# Building a nanobody interface on a HEPN domain-containing protein

The surface covered by this binder combines three kinds of chemistry. One edge is acidic, the middle is a loop rich in aromatic and other nonpolar residues, and beside that loop runs a helix face with small and greasy side chains. The target is a bacterial HEPN domain-containing protein, and the binder is a nanobody, a single antibody domain that makes contact mainly through three variable loops, CDR1, CDR2 and CDR3. Every structure and every outcome described here was computed; nothing was tested in the laboratory.

Target sequence: MPDKKESLYPTDWIKKAKQDLDRVRRRLEDSDFEDGAFHLQQALEKYLKAYLLSKGWKLKRIHDLEELLDESIKHNPKFERFRKTCQKATGYYLIDRYPFITESPSLKEIQSALREGEKIARFILKEMGI

Starting design: QVQLVESGGGVVQAGGSLRLSCAASGSFSDSYIVAWYRQAPGNVRRLVAAIRLSDGRTNYEDSVRGRFTISRDNAENTVSLQMNSLKPEDTAIYYCNVFLLQNGVPTRISSWGQGTQVTVSS

This is the structural model for those sequences.
Amino acid sequence: MPDKKESLYPTDWIKKAKQDLDRVRRRLEDSDFEDGAFHLQQALEKYLKAYLLSKGWKLKRIHDLEELLDESIKHNPKFERFRKTCQKATGYYLIDRYPFITESPSLKEIQSALREGEKIARFILKEMGI
Amino acid sequence: QVQLVESGGGVVQAGGSLRLSCAASGSFSDSYIVAWYRQAPGNVRRLVAAIRLSDGRTNYEDSVRGRFTISRDNAENTVSLQMNSLKPEDTAIYYCNVFLLQNGVPTRISSWGQGTQVTVSS
């Protein structure tokens, strides 16, 4: 039986990831670049977890995109091309964790990261046959 | 990428103290954030403490606030984690990591090292 706290179905994670991508776009329209960055990290985290769950990975509460990427590379080495994007987007999660960071990412920064994140999303969907 | 070596772990009785050290392959830059993480058995690595080297500002997770102190040692070219009033739940492998802070975004520029084991017995 599935864990009642968090879904084990990869498609549930894909649905949530797509919702987070939509939130990024809305936050950029509202000039809320910190929240846009956060939701981009959340989207990529969920896409990577969906992929890993589809490969039999045991669900873990990991927010570090590079760690999720390393697990994904064990299944398909082509994931390596997304390393820089995962390194940067992990930082978007950490902005809230470090209260001494008071600067915000720029619109240009988040737009670029969103374009790269969409490539990761498309790659994962293709690898999952959907 | 910055290479890091963690040291100073060991076995200690509850209530005891340990001082962990994080050494870098080069000098620590003022542009860095240095963070300590820990990973208990069966769990993921979790942030414990962080220091921004440009001005020495720190942040701690609630479970360690008031017991742990992160600090920079310029003479030794290290970042240390002083751990006092240790509890069995502090048992974990401790890791340090380095982030470069640019334009409000901390980007990891180190890889995970082997870590240093801390075991607190009751």

Residues are numbered sequentially along each chain as shown, not by an antibody numbering scheme.

On the target, the acidic edge comprises Asp64, Glu66 and Glu67. The central loop runs through Tyr98, Pro99, Phe100 and Ile101, and the helix face includes Thr90, Gly91 and Leu94. In the starting design, binder CDR2 residues Ala50, Arg52, Arg57 and Asn59 covered the central loop. CDR3 reached the helix through Phe99 and the acidic edge through Arg108, while framework Arg45 formed a salt bridge with target Glu67.

Each trial below altered the working design, which at first was the starting design. Before reading each outcome, try predicting it from the contacts.

## Trial 1: glutamine in place of Arg108

Arg108 sits late in the binder's CDR3, where it formed salt bridges with target Asp64 and Glu66. The substitution put a neutral side chain there.

It was predicted to diminish binding, so the working design stayed unchanged. The model did not place the variant reliably enough for new contacts to be read. A likely reason is charge: glutamine is polar but cannot form a salt bridge with the two acids.

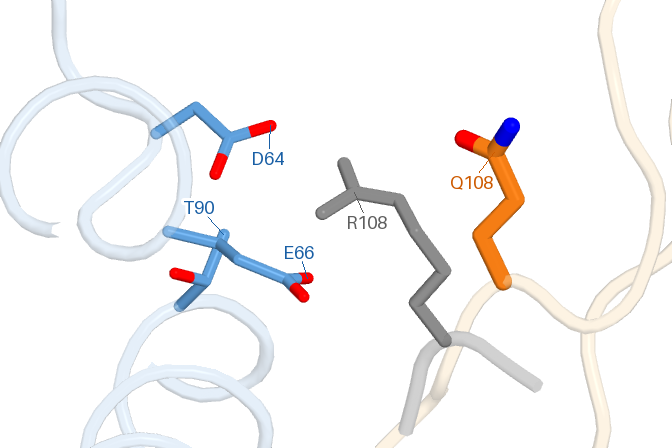
Glutamine in place of binder Arg108, with the old side chain in gray, the new one in orange and target Asp64, Glu66 and Thr90 in blue. Each close-up shows one of several predicted models, with close polar atoms joined by dashes; the text counts only contacts that most of the models share.

## Trial 2: alanine in place of Ser54

Ser54 lies in the binder's CDR2 but had no steady contact with the target. Alanine removed its hydroxyl group.

Predicted affinity was essentially unchanged, and the working design was kept as it was. Ala54 had no steady target contact either, which probably explains the neutral result.

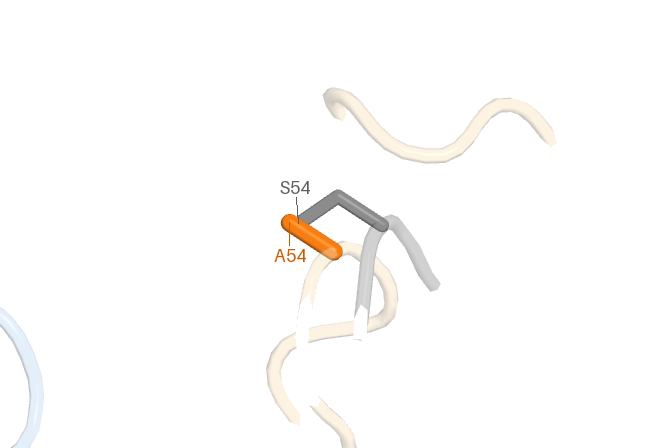
Alanine in place of binder Ser54, a position with no target residue close enough to be drawn.

## Trial 3: glycine in place of Arg52, leucine in place of Phe99, serine in place of Gly104

In CDR2, the Arg52 side chain hydrogen-bonded to the backbone of target Phe100 and lay against that residue. In CDR3, Phe99 rested on target Leu94, while Gly104 made only light contact with Ile95, Ile101 and Glu103.

Together, the three substitutions were predicted to destabilize the complex, and none was adopted. Gly52 kept only a slight touch on Phe100, and Leu99 shifted its contact from Leu94 to Tyr98. Ser104 gained a hydrogen bond to the backbone of Glu103, and binder Tyr37 gained one to Tyr98. These gains evidently did not compensate. The loss of the Arg52 side chain may have contributed, since glycine has none to replace it, but the trial cannot separate the three effects.

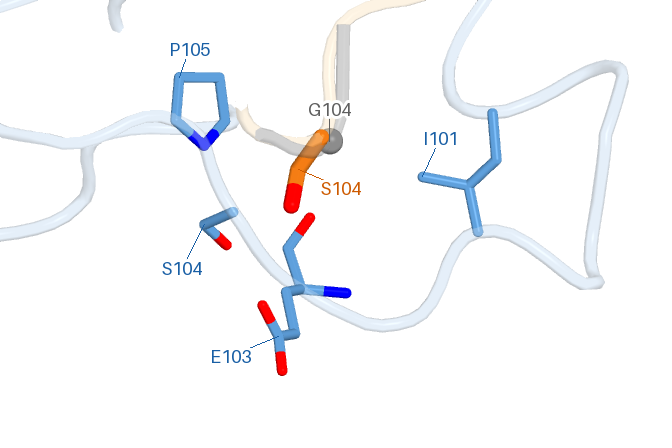
Serine in place of binder Gly104, near target Ile101, Glu103, Ser104 and Pro105.

## Trial 4: glutamine in place of Ala35, lysine in place of Arg52

Ala35, in CDR1, only grazed target Tyr98. Arg52 again began with its hydrogen bond to the backbone of Phe100 and its contact with that residue.

The pair was predicted to boost binding and became the new working design. Gln35 formed a hydrogen bond with Tyr98, and Lys52 preserved both of arginine's interactions with Phe100. Nearby, Leu47 gained contact with Arg97 and Val44 with Lys60, though Asn59 lost its hydrogen bond to the backbone of Arg97. Glutamine's polar side chain, which can hydrogen-bond where alanine's cannot, may have helped, but the two substitutions were not tested apart.

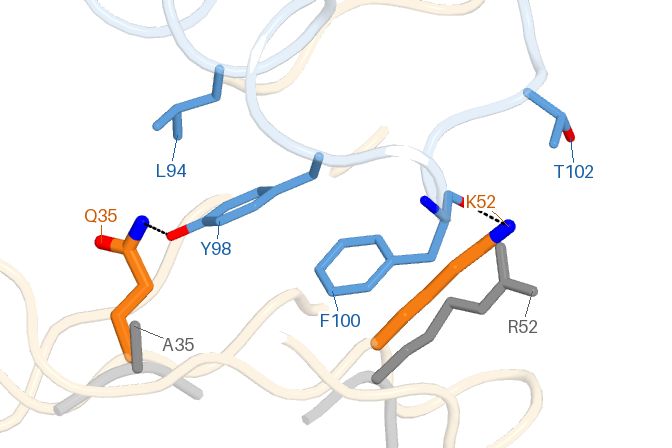
Lysine in place of binder Arg52 and glutamine in place of Ala35, near target Leu94, Tyr98, Phe100 and Thr102.

## Trial 5: alanine in place of Asn103

Asn103, in the binder's CDR3, made only marginal contact with target Ser104 and Pro105. Alanine offered a smaller, nonpolar side chain.

This single substitution was expected to enhance affinity, and it joined the working design. Ala103 still made only marginal contact, now with Glu103 as well as Ser104 and Pro105. So small a change does not explain the gain.

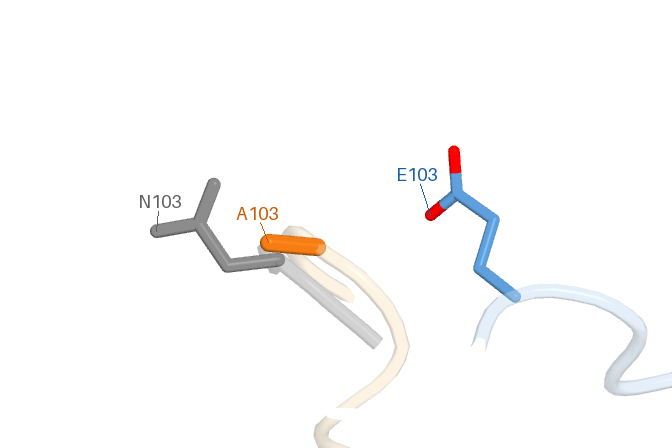
Alanine in place of binder Asn103, near target Glu103.

## Trial 6: lysine in place of Arg108

In the working design, Arg108 held salt bridges with target Asp64 and Glu66, and its backbone hydrogen-bonded with the backbone of Gln87. Lysine exchanged one positively charged side chain for another.

The substitution was predicted to leave binding about the same and was not adopted. Lys108 kept the salt bridges and the backbone hydrogen bond, and also lay against Asp64, Glu66 and Gln87. The retained positive charge probably accounts for the similar result.

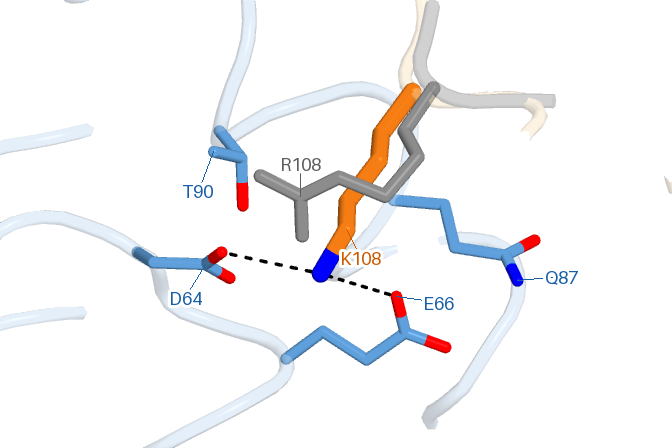
Lysine in place of binder Arg108, near target Asp64, Glu66, Gln87 and Thr90.

## Trial 7: methionine in place of Phe99, valine in place of Leu101

Both positions are in CDR3. Phe99 now covered target Thr90, Gly91 and Leu94, while Leu101 brushed against Ile101.

The two substitutions were predicted to diminish binding strongly, so the working design was retained. Met99 touched Leu94 but no longer covered Thr90 or Gly91, and Val101 made slight contact with Glu103 instead of Ile101. The backbone hydrogen bond between binder Arg108 and target Gln87 also disappeared. Losing the flat aromatic ring at position 99 may have weakened the helix contact, although the valine could share responsibility.

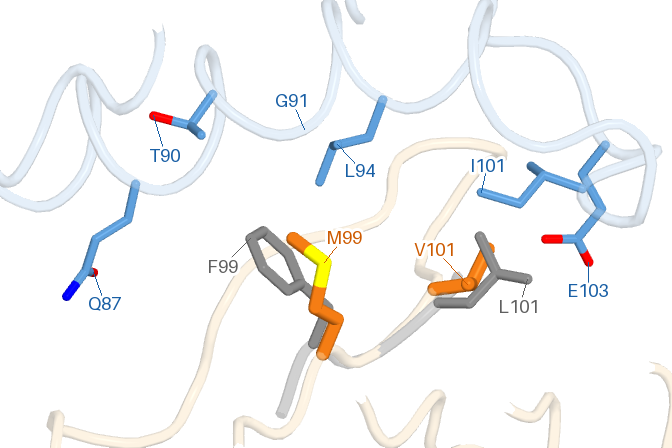
Methionine in place of binder Phe99 and valine in place of Leu101, near target Gln87, Thr90, Gly91, Leu94, Ile101 and Glu103.

## Trial 8: glutamine in place of Lys52, proline in place of Ala103, proline in place of Arg108

Lys52 supplied a side-chain hydrogen bond to the backbone of target Phe100. Ala103 lightly touched Glu103, Ser104 and Pro105, and Arg108 carried the salt bridges to Asp64 and Glu66.

This combination was expected to reduce affinity greatly, and the working design did not change. The variant's position on the target was too uncertain to describe new contacts. Proline at 108 has no charge with which to replace the salt bridges, a plausible part of the loss, but the separate contributions remain unknown.

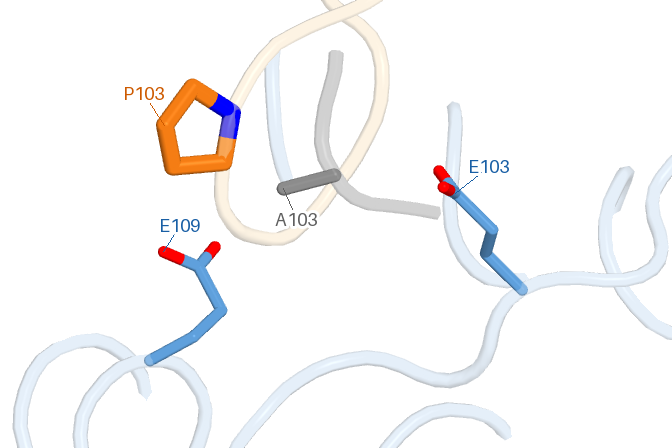
Proline in place of binder Ala103, laid onto the earlier design's pose, near target Glu103 and Glu109.

## Trial 9: arginine in place of Gly104, threonine in place of Arg108

The backbone of Gly104 hydrogen-bonded to target Glu103. Arg108 still engaged Asp64 and Glu66 through its charge and Gln87 through its backbone.

A large loss of binding was predicted, and both substitutions were set aside. No dependable placement emerged, so neither new side chain can be assigned contacts. Neutral threonine cannot restore the salt bridges, which may be one cause; the effect of Arg104 cannot be isolated.

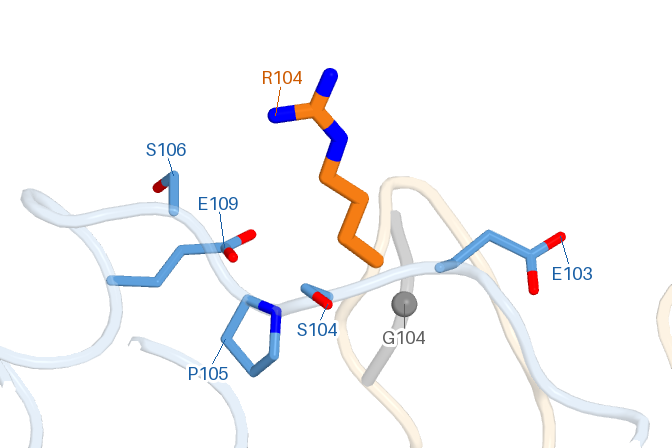
Arginine in place of binder Gly104, near target Glu103, Ser104, Pro105, Ser106 and Glu109.

## Trial 10: phenylalanine in place of Val105, histidine in place of Thr107

Val105 and Thr107 are CDR3 neighbors on either side of Pro106. Val105 contacted target Tyr92, Pro105 and Glu109, and Thr107 contacted Gln87 and Lys88.

Together they were predicted to destabilize the complex, leaving the working design in place. Phe105 kept valine's contacts and added Ile110, while His107 kept Lys88 but lost Gln87. Binder Lys52 gained a salt bridge with Glu103, but the Gly104 backbone lost its hydrogen bond to that same residue. The larger side chains may have disturbed the loop, though the contacts do not settle the matter.

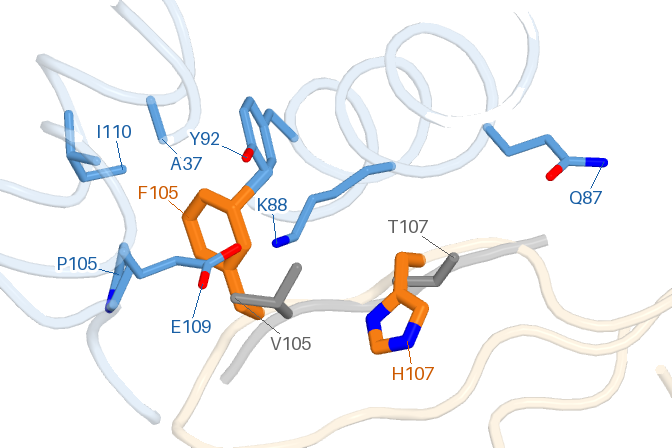
Phenylalanine in place of binder Val105 and histidine in place of Thr107, near target Ala37, Gln87, Lys88, Tyr92, Pro105, Glu109 and Ile110.

## Trial 11: arginine in place of Lys52, serine in place of Thr58, glutamine in place of Arg108

Lys52 held the backbone of target Phe100, Thr58 only skimmed Phe100, and Arg108 bridged to Asp64 and Glu66. The first two positions are in CDR2, the third in CDR3.

The trio was predicted to diminish binding sharply and was not kept. Its placement was again too uncertain for contacts to be assigned. Loss of positive charge at 108 is a reasonable suspect, consistent with trial 1, but the CDR2 changes may also have mattered.

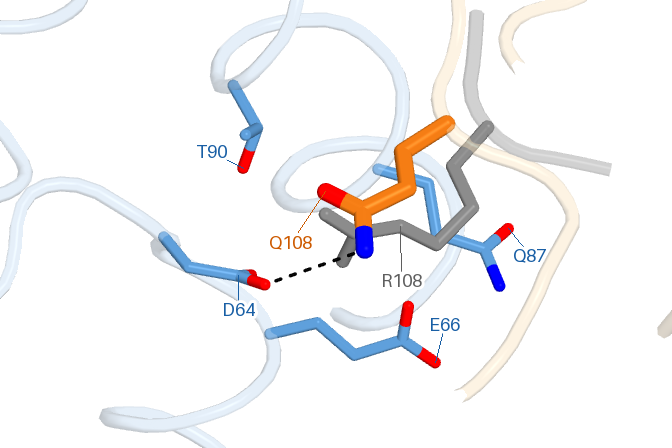
Glutamine in place of binder Arg108, near target Asp64, Glu66, Gln87 and Thr90.

## Trial 12: phenylalanine in place of Ala50, valine in place of Arg57

These CDR2 residues both faced the target's central loop. Ala50 touched Tyr98 and Phe100, and Arg57 lay against Phe100.

The pair was expected to reduce affinity by a wide margin, so the working design remained as before. Phe50 and Val57 reached the same target residues as their predecessors. Elsewhere, however, Gln35 lost its hydrogen bond to Tyr98, Ile33 its contact with Ile101, and Leu47 its contact with Arg97. The much larger side chain at position 50 may have crowded its surroundings, but the effect of Val57 was not separated.

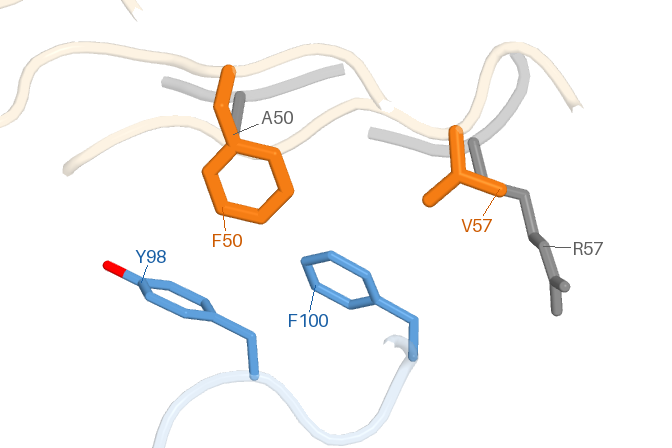
Phenylalanine in place of binder Ala50 and valine in place of Arg57, near target Tyr98 and Phe100.

## Trial 13: phenylalanine in place of Asn59, tyrosine in place of Phe99, lysine in place of Arg108

Asn59, in CDR2, contacted target Tyr98 and Phe100. In CDR3, Phe99 covered Thr90, Gly91 and Leu94, and Arg108 kept its salt bridges to Asp64 and Glu66.

The combination was predicted to stabilize the complex, and all three substitutions entered the working design. Phe59 reached Pro99 as well as Tyr98 and Phe100, Tyr99 retained phenylalanine's contacts, and Lys108 kept the salt bridges while adding contact with Thr90. Framework Trp112 also gained a hydrogen bond and close contact with Glu67. Since lysine at 108 had been neutral alone in trial 6, the improvement probably involves one or both of the aromatic substitutions.

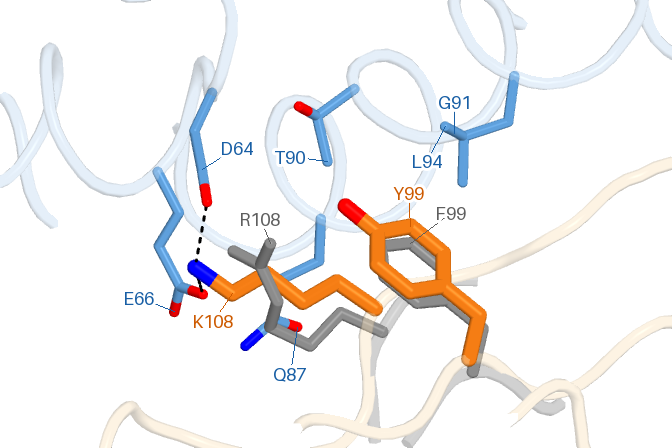
Lysine in place of binder Arg108 and tyrosine in place of Phe99, near target Asp64, Glu66, Gln87, Thr90, Gly91 and Leu94.

## Trial 14: asparagine in place of Gly104

Gly104 made light contact with target Ile95, Ile101, Glu103, Ser104 and Pro105. Asparagine added a polar side chain at this point in CDR3.

Alone, it was predicted to diminish binding, and glycine was retained. Asn104 settled against Glu103 and Ser104 and hydrogen-bonded to the backbone of Ser104. Meanwhile, Gln35 lost its close contact with Tyr98, and Leu101 lost its contact with Ile101. The added bulk may have cost more than the new hydrogen bond supplied.

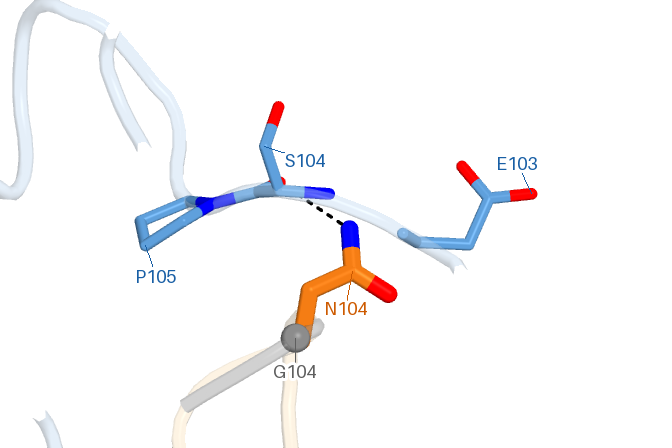
Asparagine in place of binder Gly104, near target Glu103, Ser104 and Pro105.

## Trial 15: tyrosine in place of Thr58, serine in place of Ala103, glutamate in place of Pro106

Thr58 touched target Phe100 only weakly, as Ala103 did Glu103, Ser104 and Pro105. Pro106 made firmer contact with Gly91 and Ile95.

The three substitutions together were predicted to destabilize the complex severely, and the working design was left alone. The model gave no trustworthy view of the new contacts. Glutamate places a charge where nonpolar proline had met Ile95, a likely mismatch, but the other two changes prevent a firm assignment.

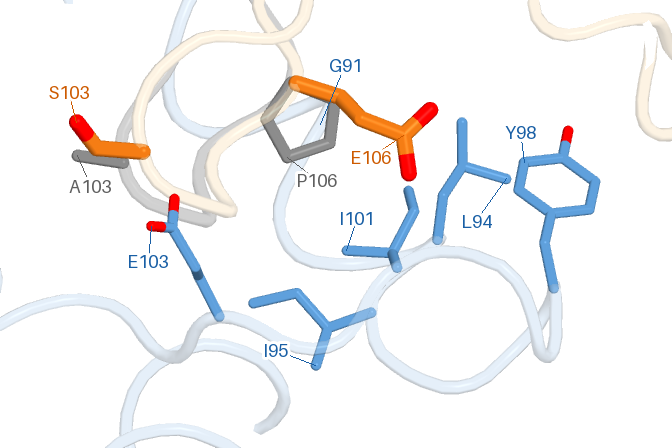
Glutamate in place of binder Pro106 and serine in place of Ala103, near target Gly91, Leu94, Ile95, Tyr98, Ile101 and Glu103.

## Trial 16: leucine in place of Ala50, tyrosine in place of Phe59

Both CDR2 residues covered the central loop: Ala50 met target Tyr98 and Phe100, and Phe59 met Tyr98, Pro99 and Phe100.

A large drop in affinity was expected, and neither substitution was accepted. Leu50 kept Phe100 but lost Tyr98, while Tyr59 lost Pro99. Gln35 also gave up its interactions with Tyr98, and Ile33 its contact with Phe100. Greater bulk at position 50 may again have disturbed neighboring contacts, though the role of Tyr59 is unresolved.

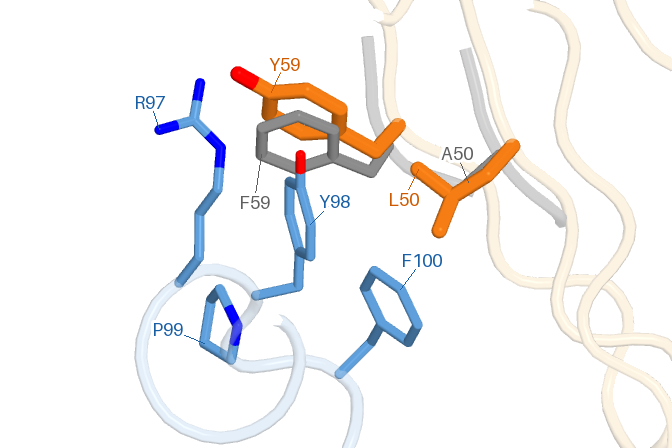
Tyrosine in place of binder Phe59 and leucine in place of Ala50, near target Arg97, Tyr98, Pro99 and Phe100.

## Trial 17: arginine in place of Phe59

Phe59 supplied an aromatic surface against target Tyr98, Pro99 and Phe100. Arginine replaced it with a long, positively charged side chain.

This lone substitution was predicted to diminish binding drastically, so phenylalanine stayed. Arg59 hydrogen-bonded to the backbone of target Arg97 and still touched Tyr98, but lost Pro99 and Phe100. Its positive charge also lay close to that of Arg97, and this repulsion probably contributed to the loss.

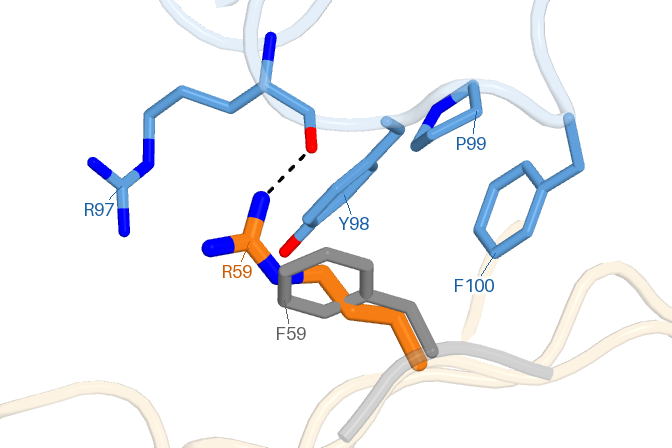
Arginine in place of binder Phe59, near target Arg97, Tyr98, Pro99 and Phe100.

## The final design

The best design overall was the working design established in trial 13. It carries Gln35, Lys52, Phe59, Tyr99, Ala103 and Lys108, and its predicted binding is far better than that of the starting design.

Final design: QVQLVESGGGVVQAGGSLRLSCAASGSFSDSYIVQWYRQAPGNVRRLVAAIKLSDGRTFYEDSVRGRFTISRDNAENTVSLQMNSLKPEDTAIYYCNVYLLQAGVPTKISSWGQGTQVTVSS

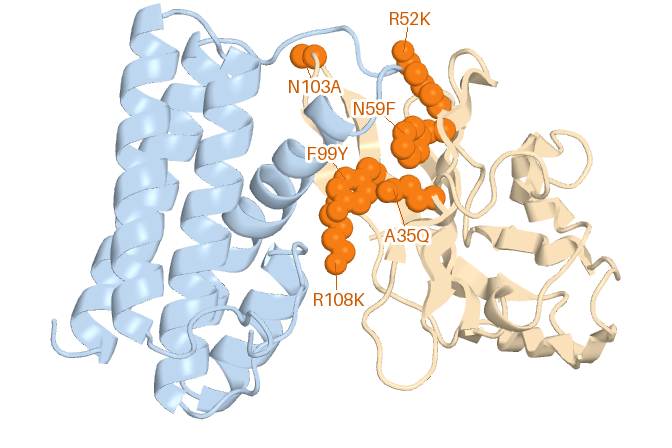
The whole final complex, with the target in pale blue, the binder in pale orange and the side chains that differ from the start as orange spheres.

## What the predictions favor on this surface

The clearest lesson concerns the acidic edge. Binder position 108 favors a positive charge facing target Asp64 and Glu66. Arginine and lysine performed alike, whereas neutral glutamine alone was predicted to weaken binding. Proline and threonine appeared only in combinations that fared much worse, which agrees with this pattern without proving it. Framework Arg45 and Trp112 complete this side through Glu67, but neither was varied.

The central loop of Tyr98, Pro99 and Phe100 favors a broad, uncharged aromatic at position 59. Phenylalanine arrived in an improved combination, and arginine in its place was strongly disfavored. Position 50 seems to prefer a small residue: phenylalanine and leucine both appeared in much weaker variants, though always with a partner. Glutamine at 35 and lysine at 52 offer useful hydrogen bonds to Tyr98 and the backbone of Phe100, but their benefits were never measured separately, even in the model.

On the helix, position 99 appears to favor an aromatic ring against Thr90, Gly91 and Leu94. Phenylalanine and tyrosine fit the stronger designs, while leucine and methionine occurred in weaker combinations. At position 106, proline suits the contact with Gly91 and Ile95, and a negative charge there is a doubtful choice.

Near Glu103 and Ser104, small residues look safest. Glycine at 104 outperformed asparagine in a direct comparison, and alanine at 103 improved on asparagine for reasons the contacts do not reveal. The asparagine at 104 carries the broader caution: a new hydrogen bond is not necessarily a net gain if it costs contacts elsewhere. Changes away from the interface, as at Ser54, may simply do nothing.